A helical minibinder against UbiT

An arginine stood out from the otherwise largely nonpolar, proline-rich surface near the N-terminus of UbiT, a ubiquinone biosynthesis accessory factor from Chitinibacteraceae. This surface, with part of a C-terminal helix, formed the site for a 78-residue minibinder. All structures and binding effects described here were computed, and only experiments could confirm them.

Target sequence: MKLPAPLAFIARRLPEAPPSFALATALNLARPKFWPEEDFAWLTGKTVRLLVSDLDRGVNLTFDGQRFRSASLPADVTFGASLEDYLILARRQEDPDTLFFQRRLTIEGDTEIGLALKNLLDSTDLAPLFALLPRPLAARFGL

Starting binder: HNMTKDEKKSEIRKRIFVKQKKVDKLPDEADRLMDIVKNNGLSEEEKEKIYSKVNILYLKAIYIGFQIVDLLKEIERL

Predicted starting complex, target first:
């Protein structure tokens, strides 16, 4: 799904820190269910950016040894994709590997961390994460 | 009272205008809140409270944005 113009205008004004904090909060709530055996030692002290390339906006996350937190640039690794492709991944309509091969998902920077994250997400059903969104909003995005 | 297509479109455009004014104010207020974060040496907890307020403002803006999209589609079908 591409954002209609009224929504694209709103989204381009969104500052990055608040949604980064919201995503970090959601991940901390969900991680005992998603990744009970993962301590994220390999991610600790690193900053990951999820860039929505068609909006030139994204979220920045770090792991501090115990919790995910919002972070600031610069990032150690950046995932890049269009909003539509992030939604395709969230709905599990395509594998991350497929989008990566097609150059629809890019990984720049620390490729070892990026690949580890991609593989973790590929093995994870993120549906419980999207259940945290208000239902009318989630429905609009097909989540 | 039976409205013409032009009268119906005009009424819908008035509703869009009102909603657009509301949606414009929400990012402006969010910008004001973010200026407080940038300029005041806040603790992380204080910043996070403001981030939560900004997130709520943008959820409202997105919701109103979808309402505008629905109204634009309604005009297109007339």
């Amino acid at each position: 799904m591409k954002l209609p113009a009224p929504l694209a205008f709103i989204a381009r004004r969104l500052p990055e820190a608040p949604p980064s904090f919201a995503l970090a909060t959601a991940l901390n709530l969900a991680r005992p269910k998603f990744w009970p055996e993962e301590d994220f030692a390999w991610l600790t002290g690193k900053t990951v950016r999820l860039l929505v390339s068609d909006l030139d906006r994204g979220v920045n996350l770090t792991f501090d040894g115990q919790r995910f937190r919002s972070a600031s640039l610069p990032a150690d690794v950046t995932f890049g994709a269009s909003l539509e492709d992030y939604l395709i991944l969230a709905r599990r309509q395509e594998d991350p590997d497929t989008l990566f091969f097609q150059r629809r998902l890019t990984i720049e920077g620390d490729t070892e961390i990026g690949l580890a994250l991609k593989n973790l997400l590929d093995s994870t059903d993120l549906a419980p994460l999207f259940a945290l969104l208000p239902r009318p909003l989630a429905a609009r995005f097909g989540l | 009272h039976n409205m013409t297509k032009d009268e119906k479109k005009s009424e819908i455009r008035k509703r869009i205008f009102v909603k657009q004014k509301k949606v414009d104010k929400l990012p402006d207020e969010a910008d004001r809140l973010m200026d407080i974060v940038k300029n005041n040496g806040l603790s992380e907890e204080e910043k996070e409270k403001i981030y939560s307020k900004v997130n709520i403002l943008y959820l409202k803006a997105i919701y109103i944005g979808f309402q505008i999209v629905d109204l634009l589609k309604e005009i297109e079908r007339l």

That arginine, target R13, formed salt bridges with D28 and D31 in the binder's first helix. The binder's second helix ran from target F21, past P18 and I10, to P6 and R140. Each variant was compared with the working design, the best obtained up to that point.

The first variant, E48F/L59Y, replaced a glutamate lying against target F21 and a leucine that grazed target L137. In this binder, the pair was predicted to reduce binding. F48 still met F21 and Y59 reached target P134 and L137, but binder F66 lost L137, suggesting that the tyrosine competed with its neighbor.

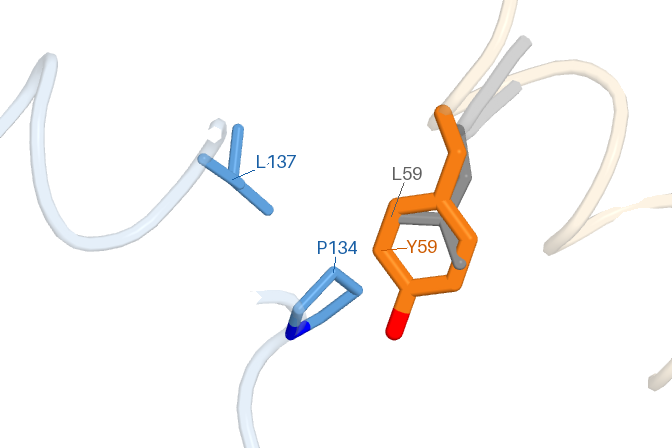
L59Y beside target P134 and L137, with the old side chain gray, the new one orange and target residues blue. The close-ups each come from a single predicted structure, whose polar contacts are dashed; the text goes by what most predictions agree on, which may be fewer bonds.

E48A/N55S shortened the same glutamate and an asparagine that rested on target P18 and hydrogen-bonded to its backbone. The pair weakened predicted binding sharply. A48 retained F21 and S55 kept the hydrogen bond, but the packing of residue 55 on P18 disappeared, as did the bonds from binder D31 and Y58 to target R13.

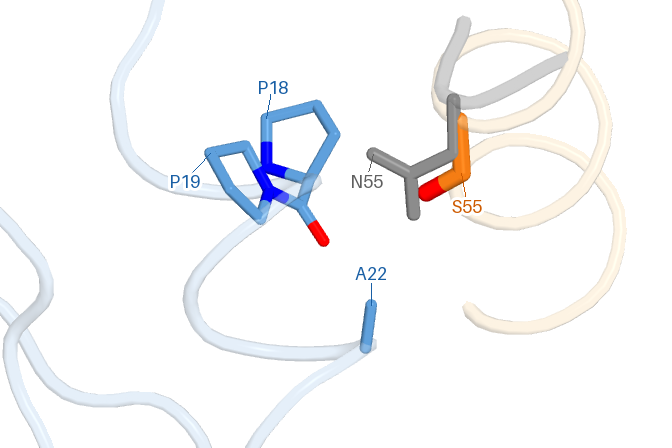
N55S with target P18, P19 and A22.

N55S was then made alone, again replacing the asparagine on target P18. It was flagged for a large possible loss of affinity. The serine barely reached target P18, P19 and A22 and made no hydrogen bond. It was probably too short to cover the proline while bonding to the backbone, which could also account for the preceding result.

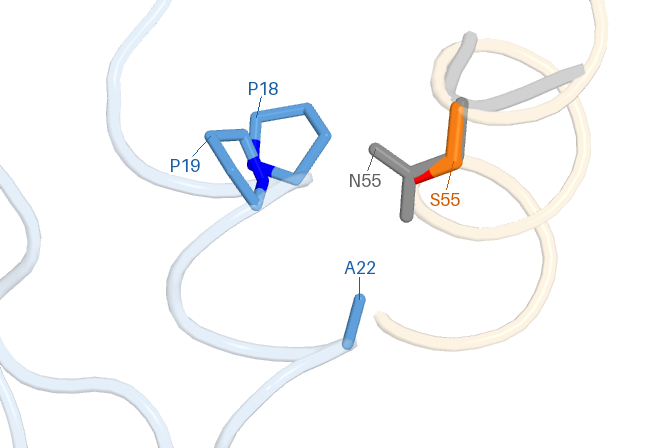
N55S as a single mutation, near target P18, P19 and A22.

K49A/I68Q altered a lysine with no steady target contact and an isoleucine packed against target P6. In this binder, the pair was expected to boost binding, and it became the working design. Q68 stayed on P6, while binder E48 gained a salt bridge to target R69. Binder V69 and L72 picked up target L7 and P6, respectively, although binder I62 lost L7. The helix may have settled more favorably, but neither mutation could be credited separately.

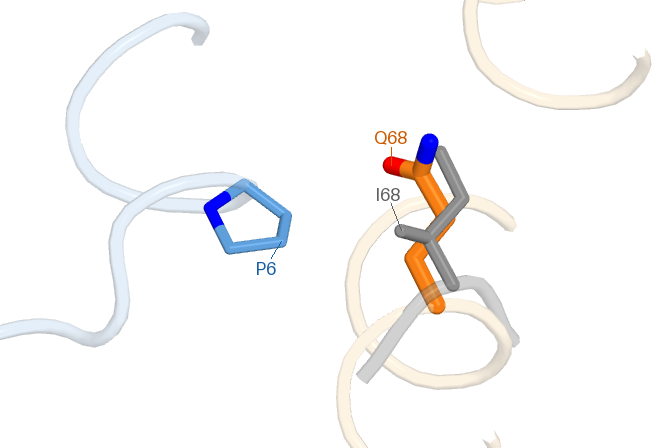
I68Q next to target P6.

M3L changed a loop residue that made no lasting contact with the target. It had essentially no effect on predicted binding and was not kept. The leucine likewise remained outside the interface.

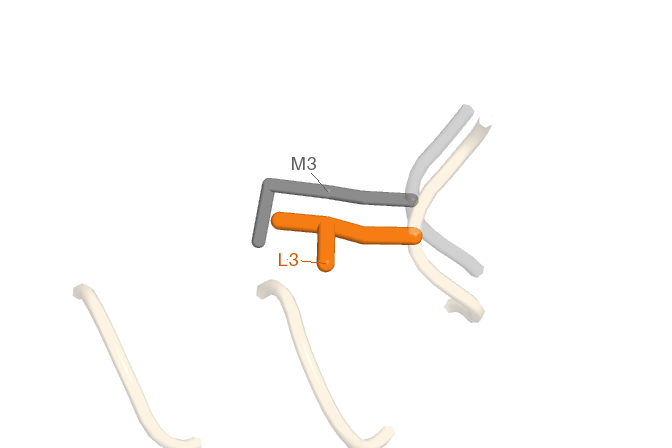
M3L, with no target residue close enough to be drawn.

Y63V/F66Y replaced a tyrosine on target L137 and a phenylalanine nestled among target L7, L137, R140 and F141. The calculations flagged a large possible affinity loss. V63 lost contact, Y66 left L137 and reached target M1 and P4, and binder Q68 and V69 came off target P6. Both the smaller valine and the added hydroxyl could have loosened this nonpolar cluster.

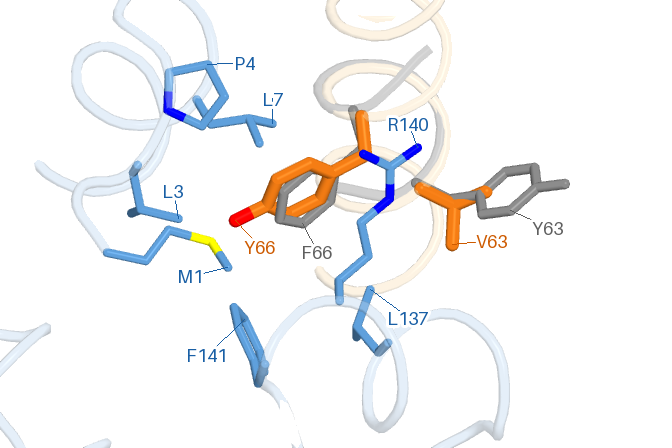
F66Y and Y63V with target M1, L3, P4, L7, L137, R140 and F141.

S52M/F66D changed that phenylalanine together with a serine at the fringe of target F21. In this binder, the combination reduced modelled binding. M52 packed against F21, while D66 exchanged its nonpolar contacts for a salt bridge to target R140, which binder K73 also approached. Placing a carboxylate beside greasy residues, and like charges near each other, may have outweighed the gains.

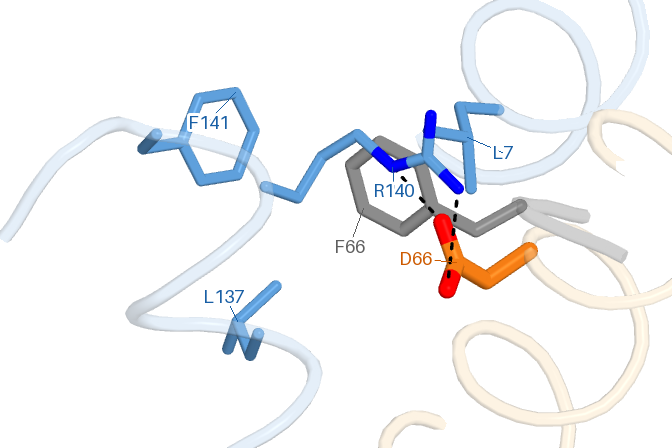
F66D with target L7, L137, R140 and F141.

Y51F/A61M involved a tyrosine covering target A17, P18 and F21 and an alanine against target I10. The pair was predicted to weaken binding greatly. F51 kept the same partners and M61 extended to target L14, yet the salt bridges from binder D28 to target R13 and binder E48 to target R69 vanished. Crowding by methionine or loss of the hydroxyl might have been responsible.

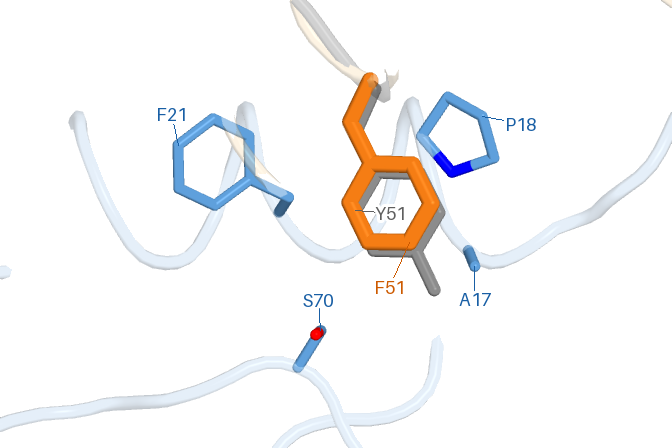
Y51F with target A17, P18, F21 and S70.

V54I/F66Y enlarged a valine on target P18 and the phenylalanine in the cluster around target L137. A possible loss of affinity was flagged. I54 remained on P18, but the binder shifted, and Y66 left target L7, L137 and F141 for the N-terminus, hydrogen-bonding to the backbone of target K2. The new bond apparently did not compensate for the rearrangement.

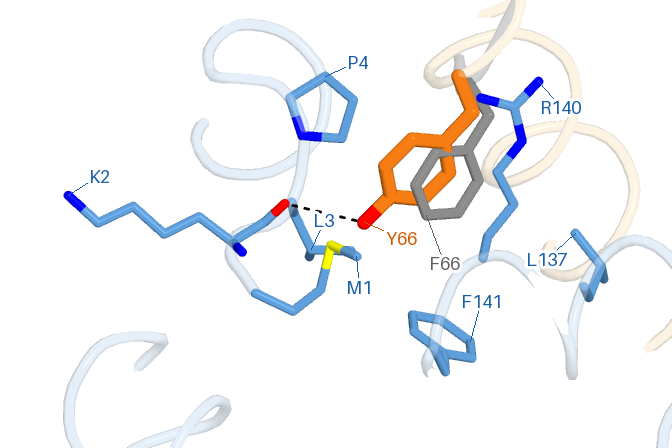
F66Y with target M1, K2, L3, P4, L137, R140 and F141.

E44H replaced a glutamate that had no stable partner on the target. In this binder, it did not appreciably alter computed binding and was set aside. The histidine found no partner either.

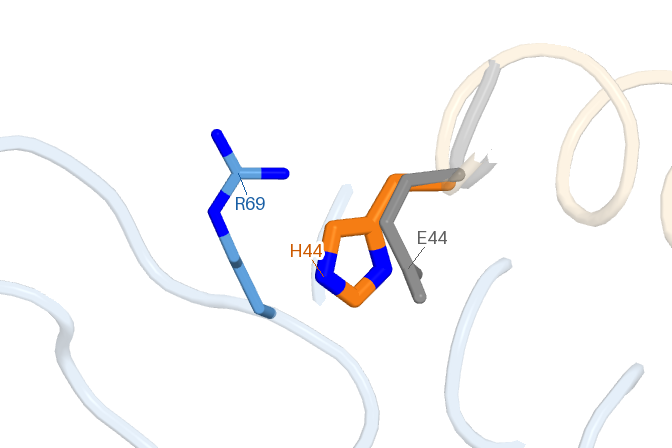
E44H near target R69.

A61L/F66Y enlarged the alanine on target I10 and the phenylalanine between target L7 and F141. Together they weakened predicted binding markedly. L61 only brushed L7 and I10, binder V23 lost I10, and Y66 lost target L137 and F141. The leucine may have wedged the surfaces apart, although F66Y, never tested alone, had accompanied losses with other mutations too.

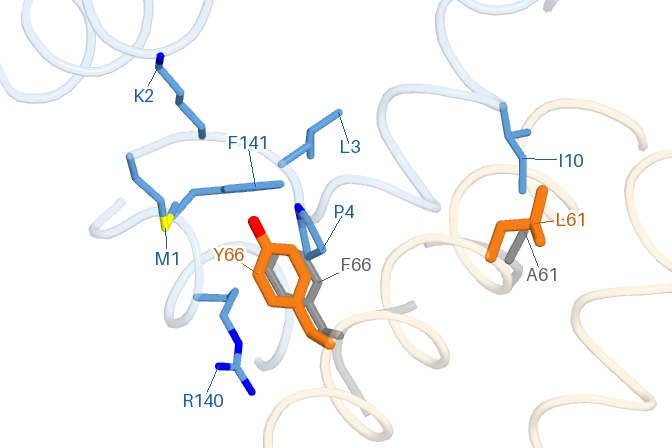
F66Y and A61L with target M1, K2, L3, P4, I10, R140 and F141.

F66I, by itself, replaced the ring that touched target L7, L137, R140 and F141. The prediction suggested little change in affinity, and the working design stood. I66 retained only R140, while binder L59 gained target P134 and binder K73 approached R140. The contacts did not explain this tolerance, but nonpolar character may have mattered more here than aromaticity.

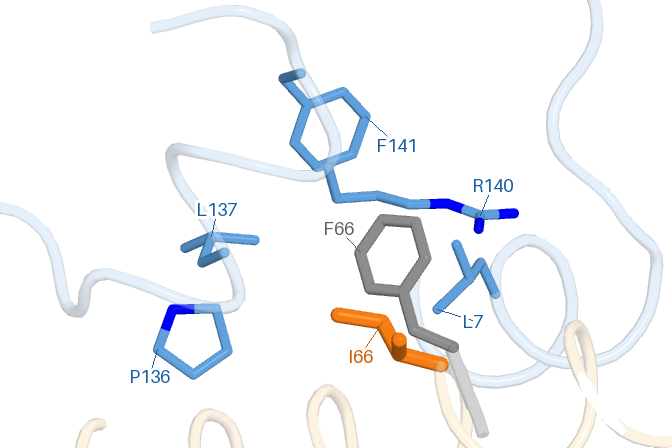
F66I with target L7, P136, L137, R140 and F141.

S10D introduced a charge at a first-helix position without steady target contact. In this binder, it left expected binding about the same and was not retained. The aspartate also stayed clear of the target.

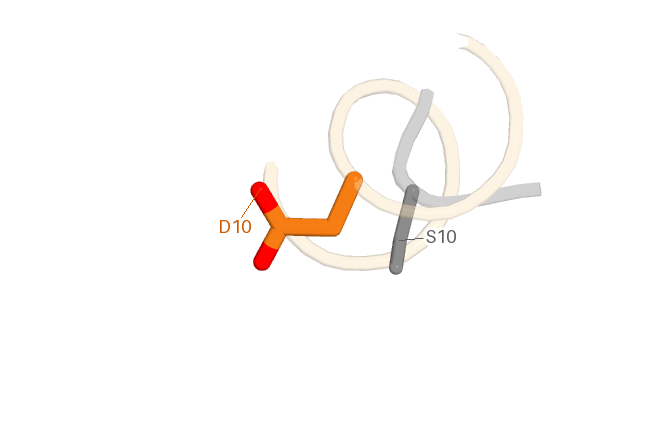
S10D, with no target residue near enough to be shown.

V54Y substituted a large ring for the valine on target P18. It weakened modelled binding severely. Y54 reached target P15 as well as P18, but binder P27, D28 and D31 all lost target R13. The extra bulk probably pushed the first helix away without offering enough in return.

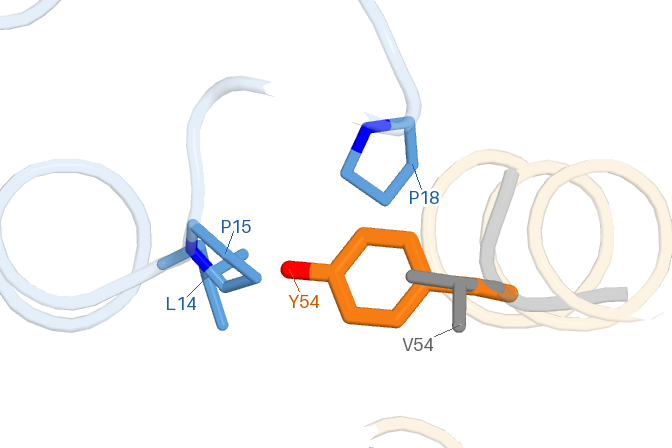
V54Y with target L14, P15 and P18.

Y51H/S52L changed the tyrosine over target A17, P18 and F21 and the serine that skimmed F21. This variant was flagged for a large possible drop in affinity. H51 kept the tyrosine's partners and L52 made no steady contact, while binder D31 and Y58 lost their bonds to target R13, and binder E48 its bridge to target R69. As with F51, the surrounding contacts changed, hinting that tyrosine helped set the pose, though neither substitution was isolated.

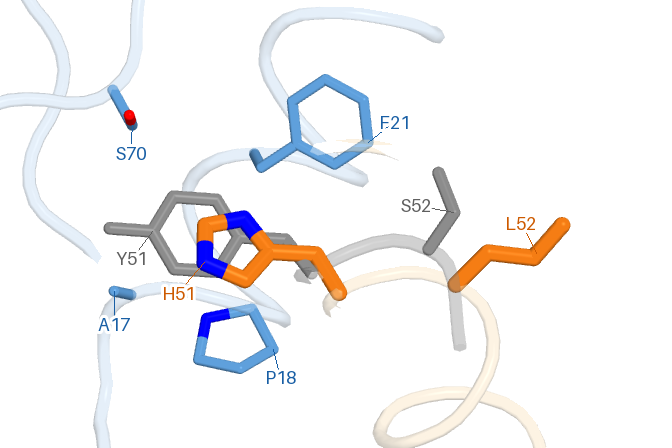
Y51H and S52L with target A17, P18, F21 and S70.

G65P replaced a second-helix glycine lying lightly against target P6, L7 and I10. In this binder, it was predicted to reduce binding greatly. P65 only grazed target P4, and binder V23, P27 and D28 lost their hold on target I10 or R13. Proline lacks the backbone NH needed for helical hydrogen bonding and probably distorted this close approach.

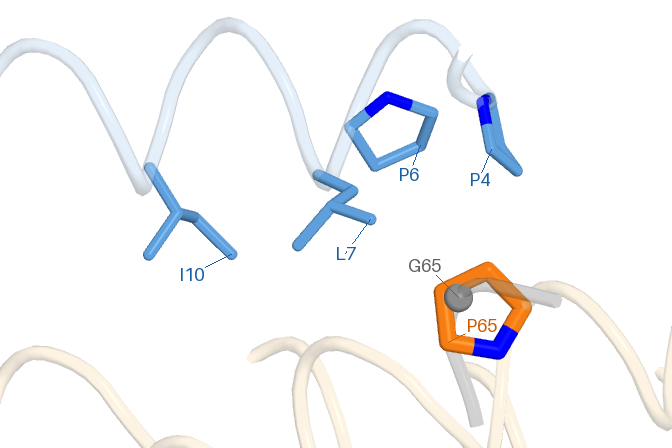
G65P with target P4, P6, L7 and I10.

P27I replaced a first-helix proline that leaned on target R13. It improved predicted binding and was carried forward. I27 packed against target F9, I10 and R13, even as binder D28 and D31 lost their salt bridges to the arginine. Broader nonpolar packing, and perhaps a more regular helix, evidently outweighed those exposed charge pairs.

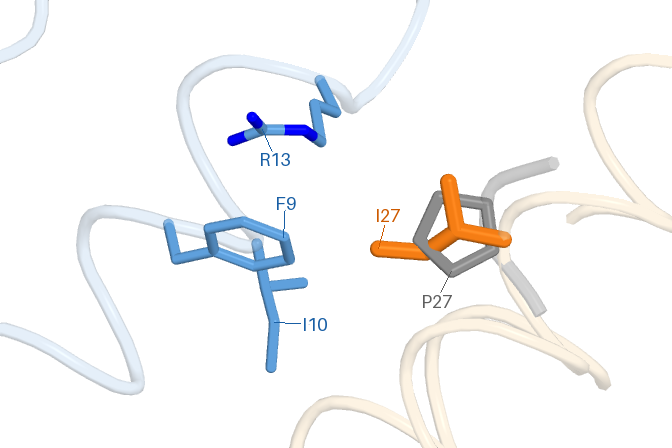
P27I with target F9, I10 and R13.

The best design overall was therefore P27I/K49A/I68Q. It had a confidently modelled interface and was predicted to bind far better than the starting design.

Final binder: HNMTKDEKKSEIRKRIFVKQKKVDKLIDEADRLMDIVKNNGLSEEEKEAIYSKVNILYLKAIYIGFQQVDLLKEIERL

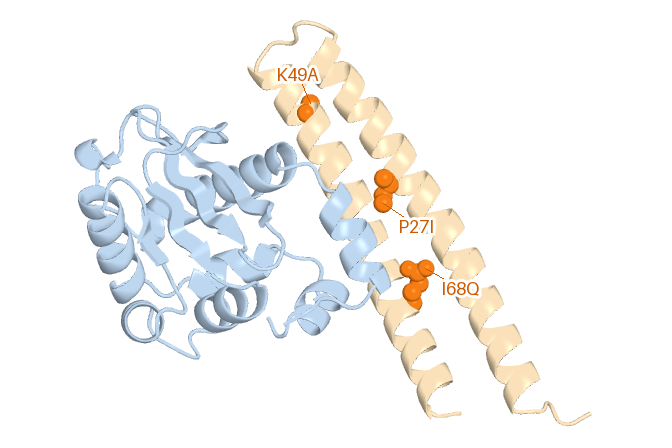
The final complex, with the target pale blue, the binder pale orange and side chains that differ from the start as orange spheres.

The predictions favored close nonpolar packing along the target's N-terminal region. Target F9, I10 and R13 were best met by binder V23 and I27, and salt bridges to R13 proved dispensable once that packing was present. Binder Y58 spanned target I10 to P15 and hydrogen-bonded to the R13 backbone. Around target P18, the favored arrangement was tyrosine at binder position 51, a compact valine at 54 and an asparagine at 55 that both packed and bonded to the backbone.

Toward target L7 and L137, the models preferred a nonpolar residue at binder position 66, either phenylalanine or isoleucine, with Q68, V69 and L72 covering target P6. Binder E48 and D70 supplied flanking salt bridges to target R69 and R140. The predictions argued against proline at binder position 65, serine at 55 and a large ring at 54. Less certainly, because they came from paired mutations, they also disfavored replacing Y51, enlarging A61 or placing tyrosine or aspartate at 66.